The target was a protein adenylyltransferase, with this sequence: MYKIDESDKKTIDLPKEKIAEFCKRNHIRKLSLFGSVLHGDFRPDSDIDLLVEFDPDHIPGLIRLAGMEIELSEILGRKVDLRTPQDLSSYFRKEVLNSAEEQYVEG

The starting design was a 91-residue minibinder: MLKEEEKIKKKFEELFEEVKKEKNVKVDEESIKFYFKLFKDQFEDDDYIEFDDDILKELLRVMPKFPVKEYPKARREAKKLARKILLKKRQ

The two are predicted to dock like this:
Amino acid sequence: MYKIDESDKKTIDLPKEKIAEFCKRNHIRKLSLFGSVLHGDFRPDSDIDLLVEFDPDHIPGLIRLAGMEIELSEILGRKVDLRTPQDLSSYFRKEVLNSAEEQYVEG
Amino acid sequence: MLKEEEKIKKKFEELFEEVKKEKNVKVDEESIKFYFKLFKDQFEDDDYIEFDDDILKELLRVMPKFPVKEYPKARREAKKLARKILLKKRQ
């Protein structure tokens, strides 16, 4: 396994306008990259791990969340794994929340 | 909100009984409570009444395969299953 230098930190350039429209429509307060995309492990066929934080008054169920995942995968052209903080292992939750890179914050 | 939880419980019991008749499945009480918790998570204030019953029944048919004691992992696996079901329905 080789290490990726700092120039690879920006290998994922997400379409900001499409992301913002998606987040507003789905009551998302914050959407962040985490996992392999932020580290040297990211490969061309890797899933994009996104941490999603919803408006507390509009928390979707699992079926709607899966539908959002499908739609966002189509927007980004790669399989997306949407996770809420509740879906993270309690062992890693704080670390992920502190290191995730924000892509959208409701403004 | 309490009214909606009771409505969700009635919906769960109705769909789960249909699945049990189809499969003749025996399920213990602790597993039923866990399945209800996962089922309830499909329902939010503005979403829950309009879910497709066929999708919910399909989830109920396979929920026994989920790791009951690890809720975050079980929730994540249920989401993956829902994704597969949704993609199949679109074909």

The site centered on a target helix presenting nonpolar L62, I63, A66 and I70, flanked by charged R64, E69 and E74, with D81 and D87 nearby. The binder met it mainly through helices 2 and 4. All structures and changes in binding came from prediction, not from experiment. Each round mutated the template, meaning the best design so far, and was compared with it.

Round 1 combined D41Y and R83L, and the variant was predicted to bind more weakly. Binder D41, in helix 2, had only grazed target G61 and L62, but R83, in helix 4, had formed a salt bridge with target E69, hydrogen-bonded to S73 and rested on I70. Leucine cannot make those polar bonds, which may explain the loss, though the variant could not be placed reliably.

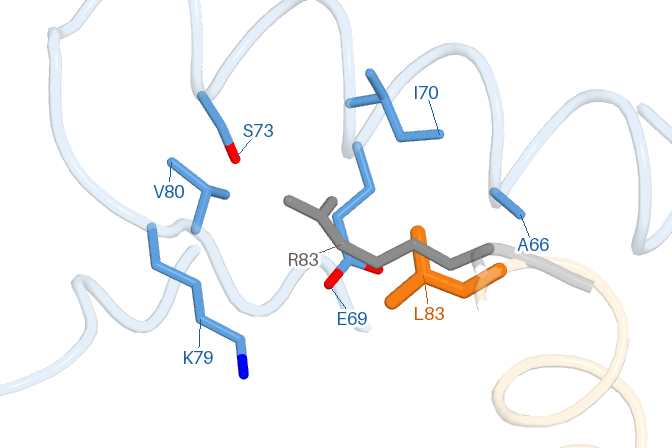
Binder R83L near target E69, I70 and S73, with the old side chain gray, the new one orange and target residues blue. Here and below, any dashes link polar atoms that lie close in one sampled model; only those that persist from model to model count as bonds in the text.

In round 2, Q42R with L86I was computed to be unfavorable. Binder Q42, in helix 2, had hydrogen-bonded to the backbone of target L62 and I63, while L86, in helix 4, lay against target I63, A66 and I70. A long cation or a β-branched side chain might fit these spots poorly, but the new binding geometry was too uncertain to tell.

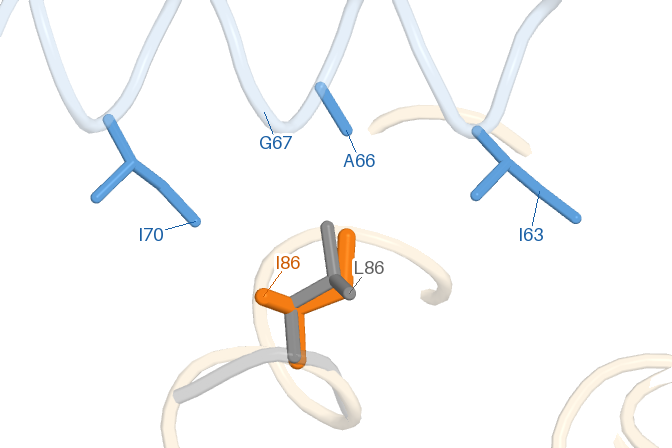
Binder L86I beside target I63, A66 and I70.

Round 3 introduced A82K and L87K, which were predicted to weaken binding greatly. These helix 4 positions had touched target I63 and I70, respectively. No dependable pose emerged, but placing charges against nonpolar side chains was a plausible cause.

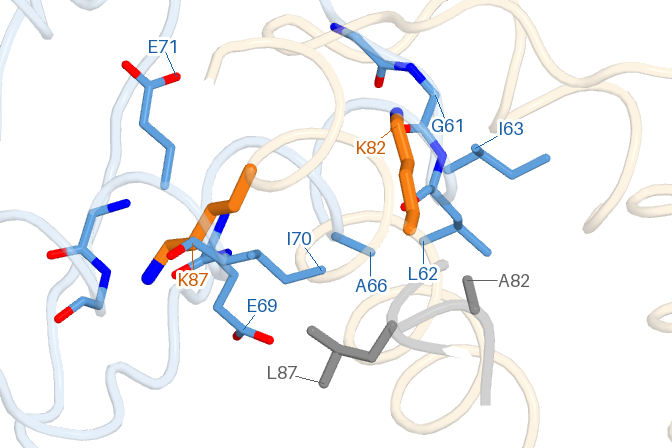
Binder A82K and L87K, overlaid on the template's pose, near target I63, A66 and I70.

The round 4 pair, L86E and R90L, underperformed in silico. Glutamate at binder position 86 still reached target I63 but gave up A66 and I70. Farther along helix 4, leucine at 90 lost the salt bridge to target E74 and hardly reached I70. Either the reduced nonpolar cover or the missing charge pair could have been responsible.

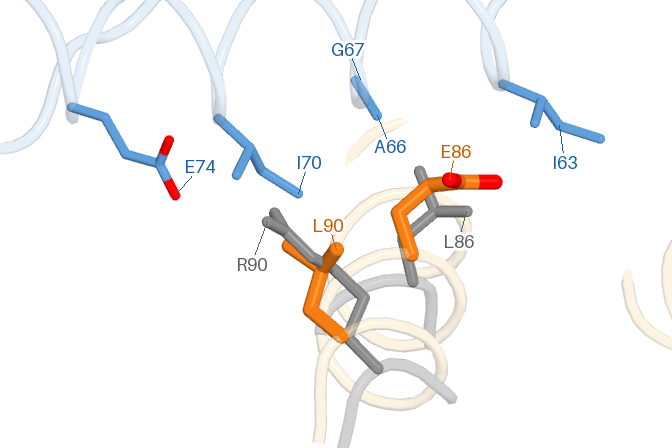
Binder L86E and R90L with target I63, A66, I70 and E74.

With P64V and A82L, the round 5 variant was predicted to bind more tightly. Binder A82 had touched only target I63, whereas leucine reached L62 as well, probably burying more nonpolar surface. Binder position 64, in helix 3, had no lasting target contact before or after, though removing proline may have steadied the helix. Elsewhere, binder R76 gained a salt bridge to target D81, and binder E44 left target P60. The variant became the template.

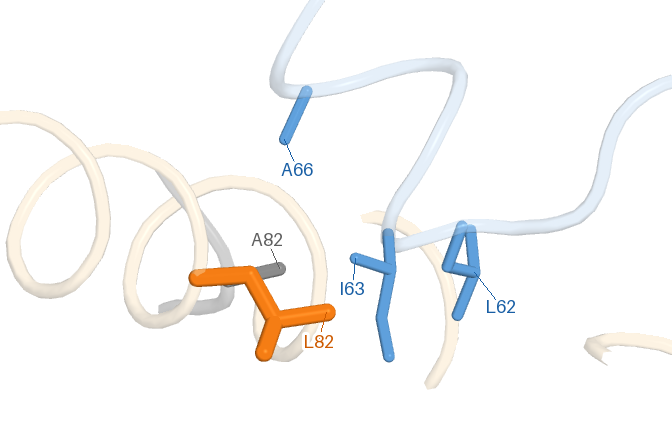
Binder A82L next to target L62, I63 and A66.

Round 6 brought L38I and D46M, both in helix 2, and they were computed to be favorable. Binder D46 had just brushed target R64, and neither new side chain held a steady contact, so direct interactions did not explain the gain. Binder Q42 and D45 picked up packing against target I63 and H58, respectively, while the R76 bridge to target D81 disappeared. Both mutations were carried forward.

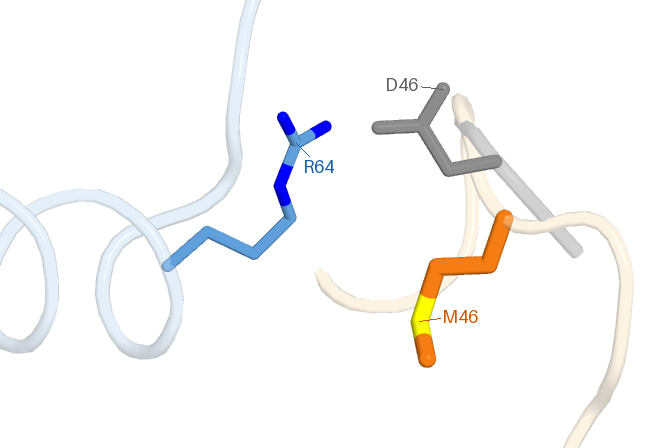
Binder D46M near target R64.

In round 7, L59E and R90W were expected to hurt considerably. Binder L59, in helix 3, had scarcely met target L62, and glutamate now lay against it and bonded to its backbone. However, binder Q42 lost its bonds to the backbone of target L62 and I63. Tryptophan at 90 kept contact with target I70 but could not pair with E74. New contacts, including several from binder R76, apparently did not make up for these losses.

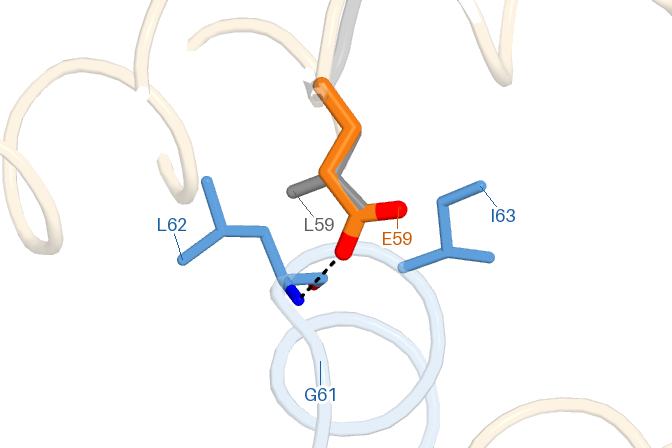
Binder L59E near target G61, L62 and I63, with the old binder overlaid on the new pose.

Round 8 paired I55D with R83K and underperformed by a wide margin in silico. Binder I55, in helix 3, had leaned on target I63, and aspartate made no steady contact. Lysine at 83 retained the salt bridge to target E69 and lay along A66 and I70, but dropped the hydrogen bond to S73. Charge alone may not suffice at 83, although the aspartate could equally have been the problem.

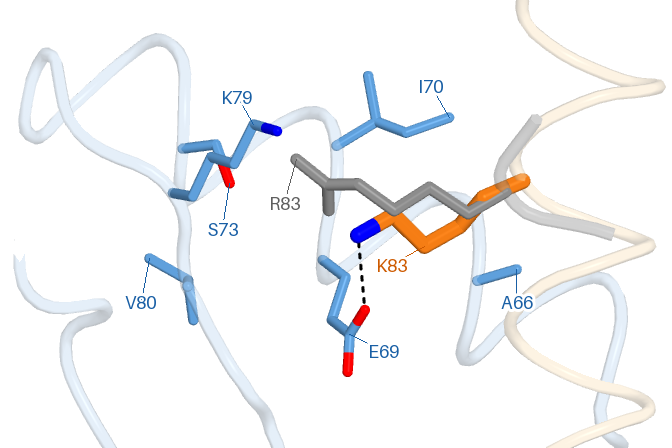
Binder R83K among target A66, E69, I70 and S73.

The round 9 variant, carrying D45W and L82G, was predicted to bind much more weakly. Tryptophan at binder position 45, in helix 2, lay against target R64 without the aspartate's salt bridge. Glycine at 82 gave up leucine's packing on target L62 and I63, and is also a poor helix former. The loss was consistent with round 5, where a larger nonpolar residue at 82 accompanied a predicted gain.

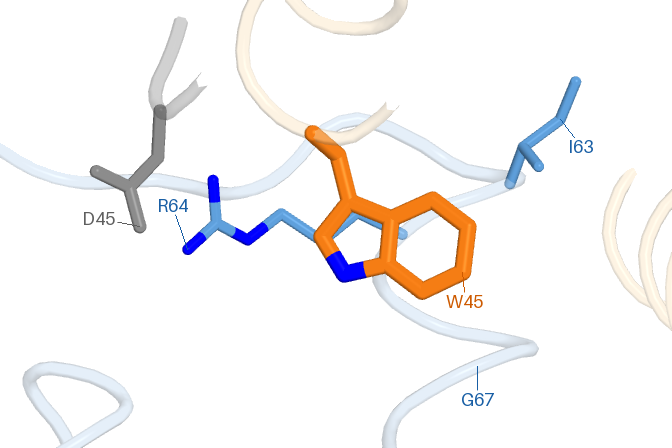
Binder D45W by target I63 and R64, with the old binder superposed on the new pose.

In round 10, Q42I and P72N together were predicted to strengthen binding. Isoleucine at binder position 42 stayed against target L62 and I63 but surrendered glutamine's hydrogen bonds to their backbone. Binder D41 and D45 now bonded to the backbone of target L62, suggesting a useful division between nonpolar packing and polar bonding. Binder N72, in helix 4, only skimmed target Q86, D87 and L88, where proline had held no steady contact. This design became the template.

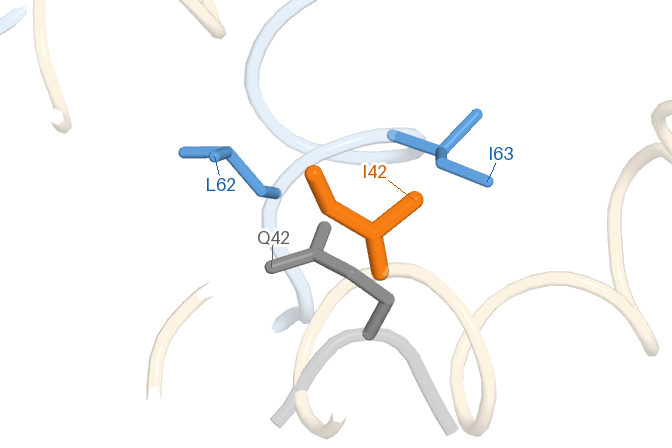
Binder Q42I against target L62 and I63, with the old binder overlaid on the new pose.

Round 11 tested M46Y and F51L, which were computed to be strongly unfavorable. Binder position 46 remained marginal to target I63. F51, in a binder loop, had pressed on I63, and the smaller leucine barely reached it. Binder D41 and D45 also lost hydrogen bonds to the target backbone, so the disturbance seemed to spread beyond the mutated sites.

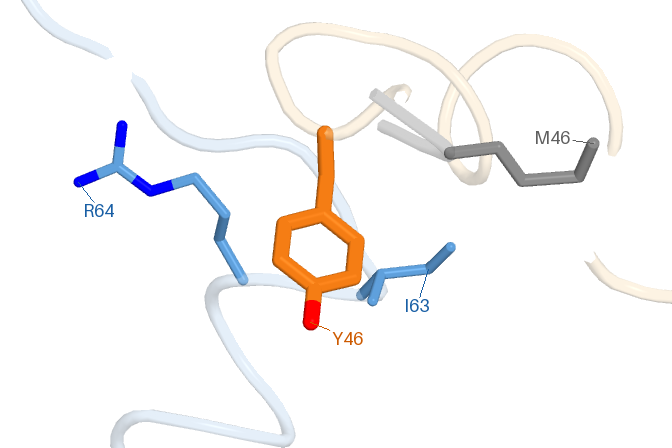
Binder M46Y near target I63 and R64, with the old binder superposed on the new pose.

Y48F and L87I, in round 12, were expected to hurt substantially. Binder Y48, in helix 2, had rested on target I63 and R64, but phenylalanine kept neither contact. Isoleucine at 87 still touched target I70. The bonds from binder D41 and D45 to the backbone of target L62 vanished, as did the bridge from binder D47 to target R64. The tyrosine hydroxyl may have helped organize this region, though its effect was not isolated.

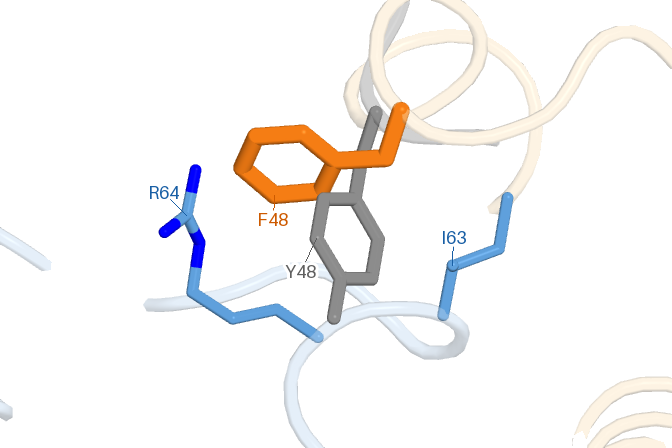
Binder Y48F beside target I63 and R64.

Round 13 made D41Q and K79R, and the result was predicted to bind far more weakly. Binder K79, in helix 4, had packed along target L62, L65, A66 and E69, bridged E69 and D81, and bonded to the backbone of target L82. Arginine preserved the polar bonds but lost the packing on L62 and E69. Binder Q41 touched target L62 and bonded to it through its own backbone, while binder I42 and D45 lost their interactions with that residue. The fit around target L62 had probably suffered.

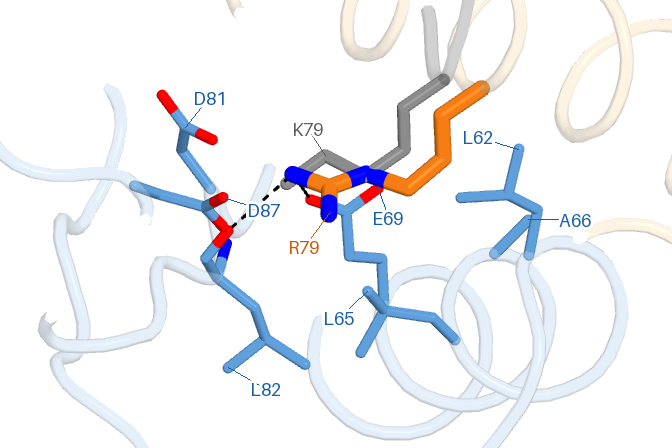
Binder K79R surrounded by target L62, L65, A66, E69, D81 and L82.

In round 14, K79N with L87I was predicted to weaken binding sharply, and the complex could not be modelled with confidence. Asparagine at binder position 79 lacks both the reach and the charge that had let lysine join target E69 and D81. That was a likely cause, but L87I, at a position facing target I70, had also appeared in the unfavorable round 12.

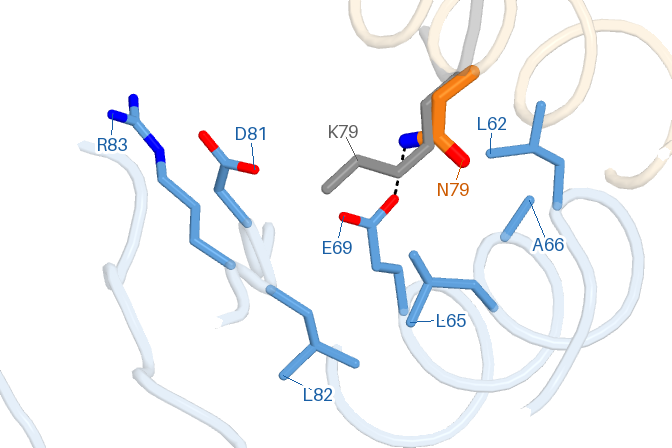
Binder K79N near target E69, D81 and L82.

The round 15 mutations, D45A and A78G, were computed to be highly unfavorable. Binder D45 had bonded to the backbone of target L62, I63 and R64 and formed a salt bridge with R64, none of which an alanine side chain can do. Binder A78 had only grazed target L62, but glycine may have loosened helix 4. The variant had no reliable pose to distinguish these explanations.

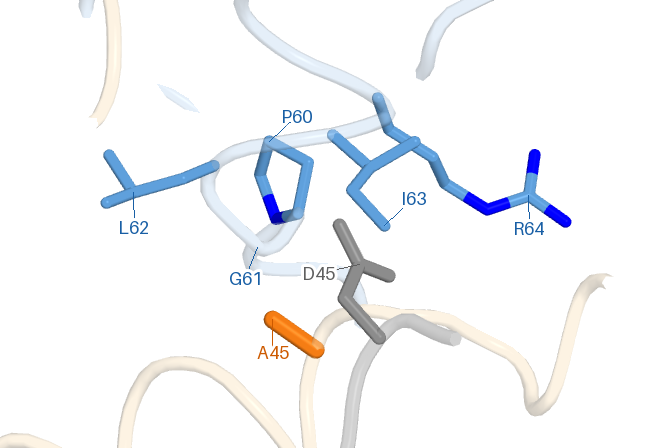
Binder D45A near target G61, L62, I63 and R64.

Round 16 combined I38L and D45E, and predicted binding was essentially unchanged. Binder position 38 brushed target L62 with either side chain. Glutamate at 45 kept the bonds to the backbone of target L62, I63 and R64, though not the salt bridge to R64, and contacts elsewhere were both gained and lost. Together with rounds 9 and 15, this suggested that a carboxylate at 45 mattered more than its exact length. The template was retained.

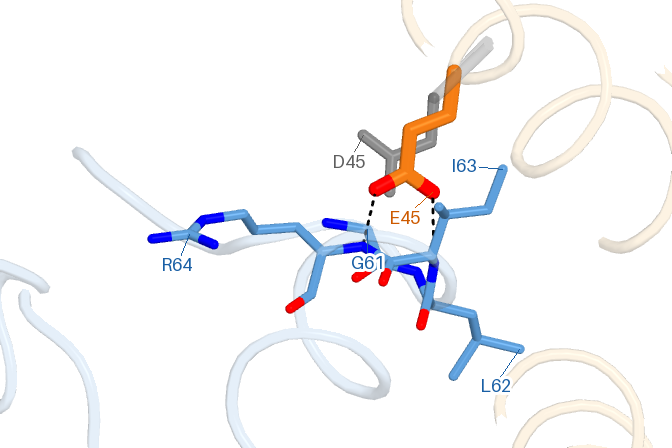
Binder D45E alongside target G61, L62, I63 and R64.

The best design was that of round 10, carrying L38I, Q42I, D46M, P64V, P72N and A82L. It had a confidently modelled interface and was predicted to bind far more tightly than the starting design. Its sequence was: MLKEEEKIKKKFEELFEEVKKEKNVKVDEESIKFYFKIFKDIFEDMDYIEFDDDILKELLRVMVKFPVKEYNKARREAKKLLRKILLKKRQ

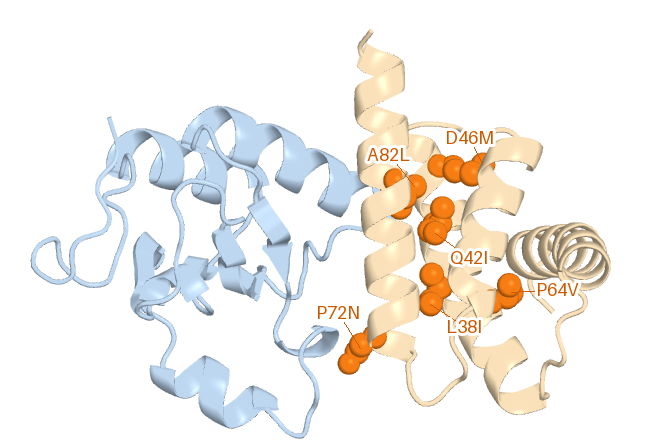
The final complex, with the target pale blue, the binder pale orange and side chains that differ from the start as orange spheres.

Because mutations came in pairs, single-position preferences remained inferences. Overall, the predictions favored covering target L62, I63, A66 and I70 with nonpolar side chains: isoleucine at binder position 42, leucine at 82, 86 and 87, and the rings of Y48 and F51. They favored an acid at binder position 45 to accept hydrogen bonds from the target backbone at L62 to R64, supported by binder D41 and D47. Along helix 4, they favored K79 for target E69 and D81, R83 for target E69 and S73, and R90 for target E74.

The changes to avoid, on these predictions, were charges at nonpolar contacts, glycine in helix 4, and removal of the acid at 45 or the basic residues facing the target's acids. Even conservative swaps such as K79R, R83K, Y48F and L87I appeared only in variants predicted to bind much more weakly.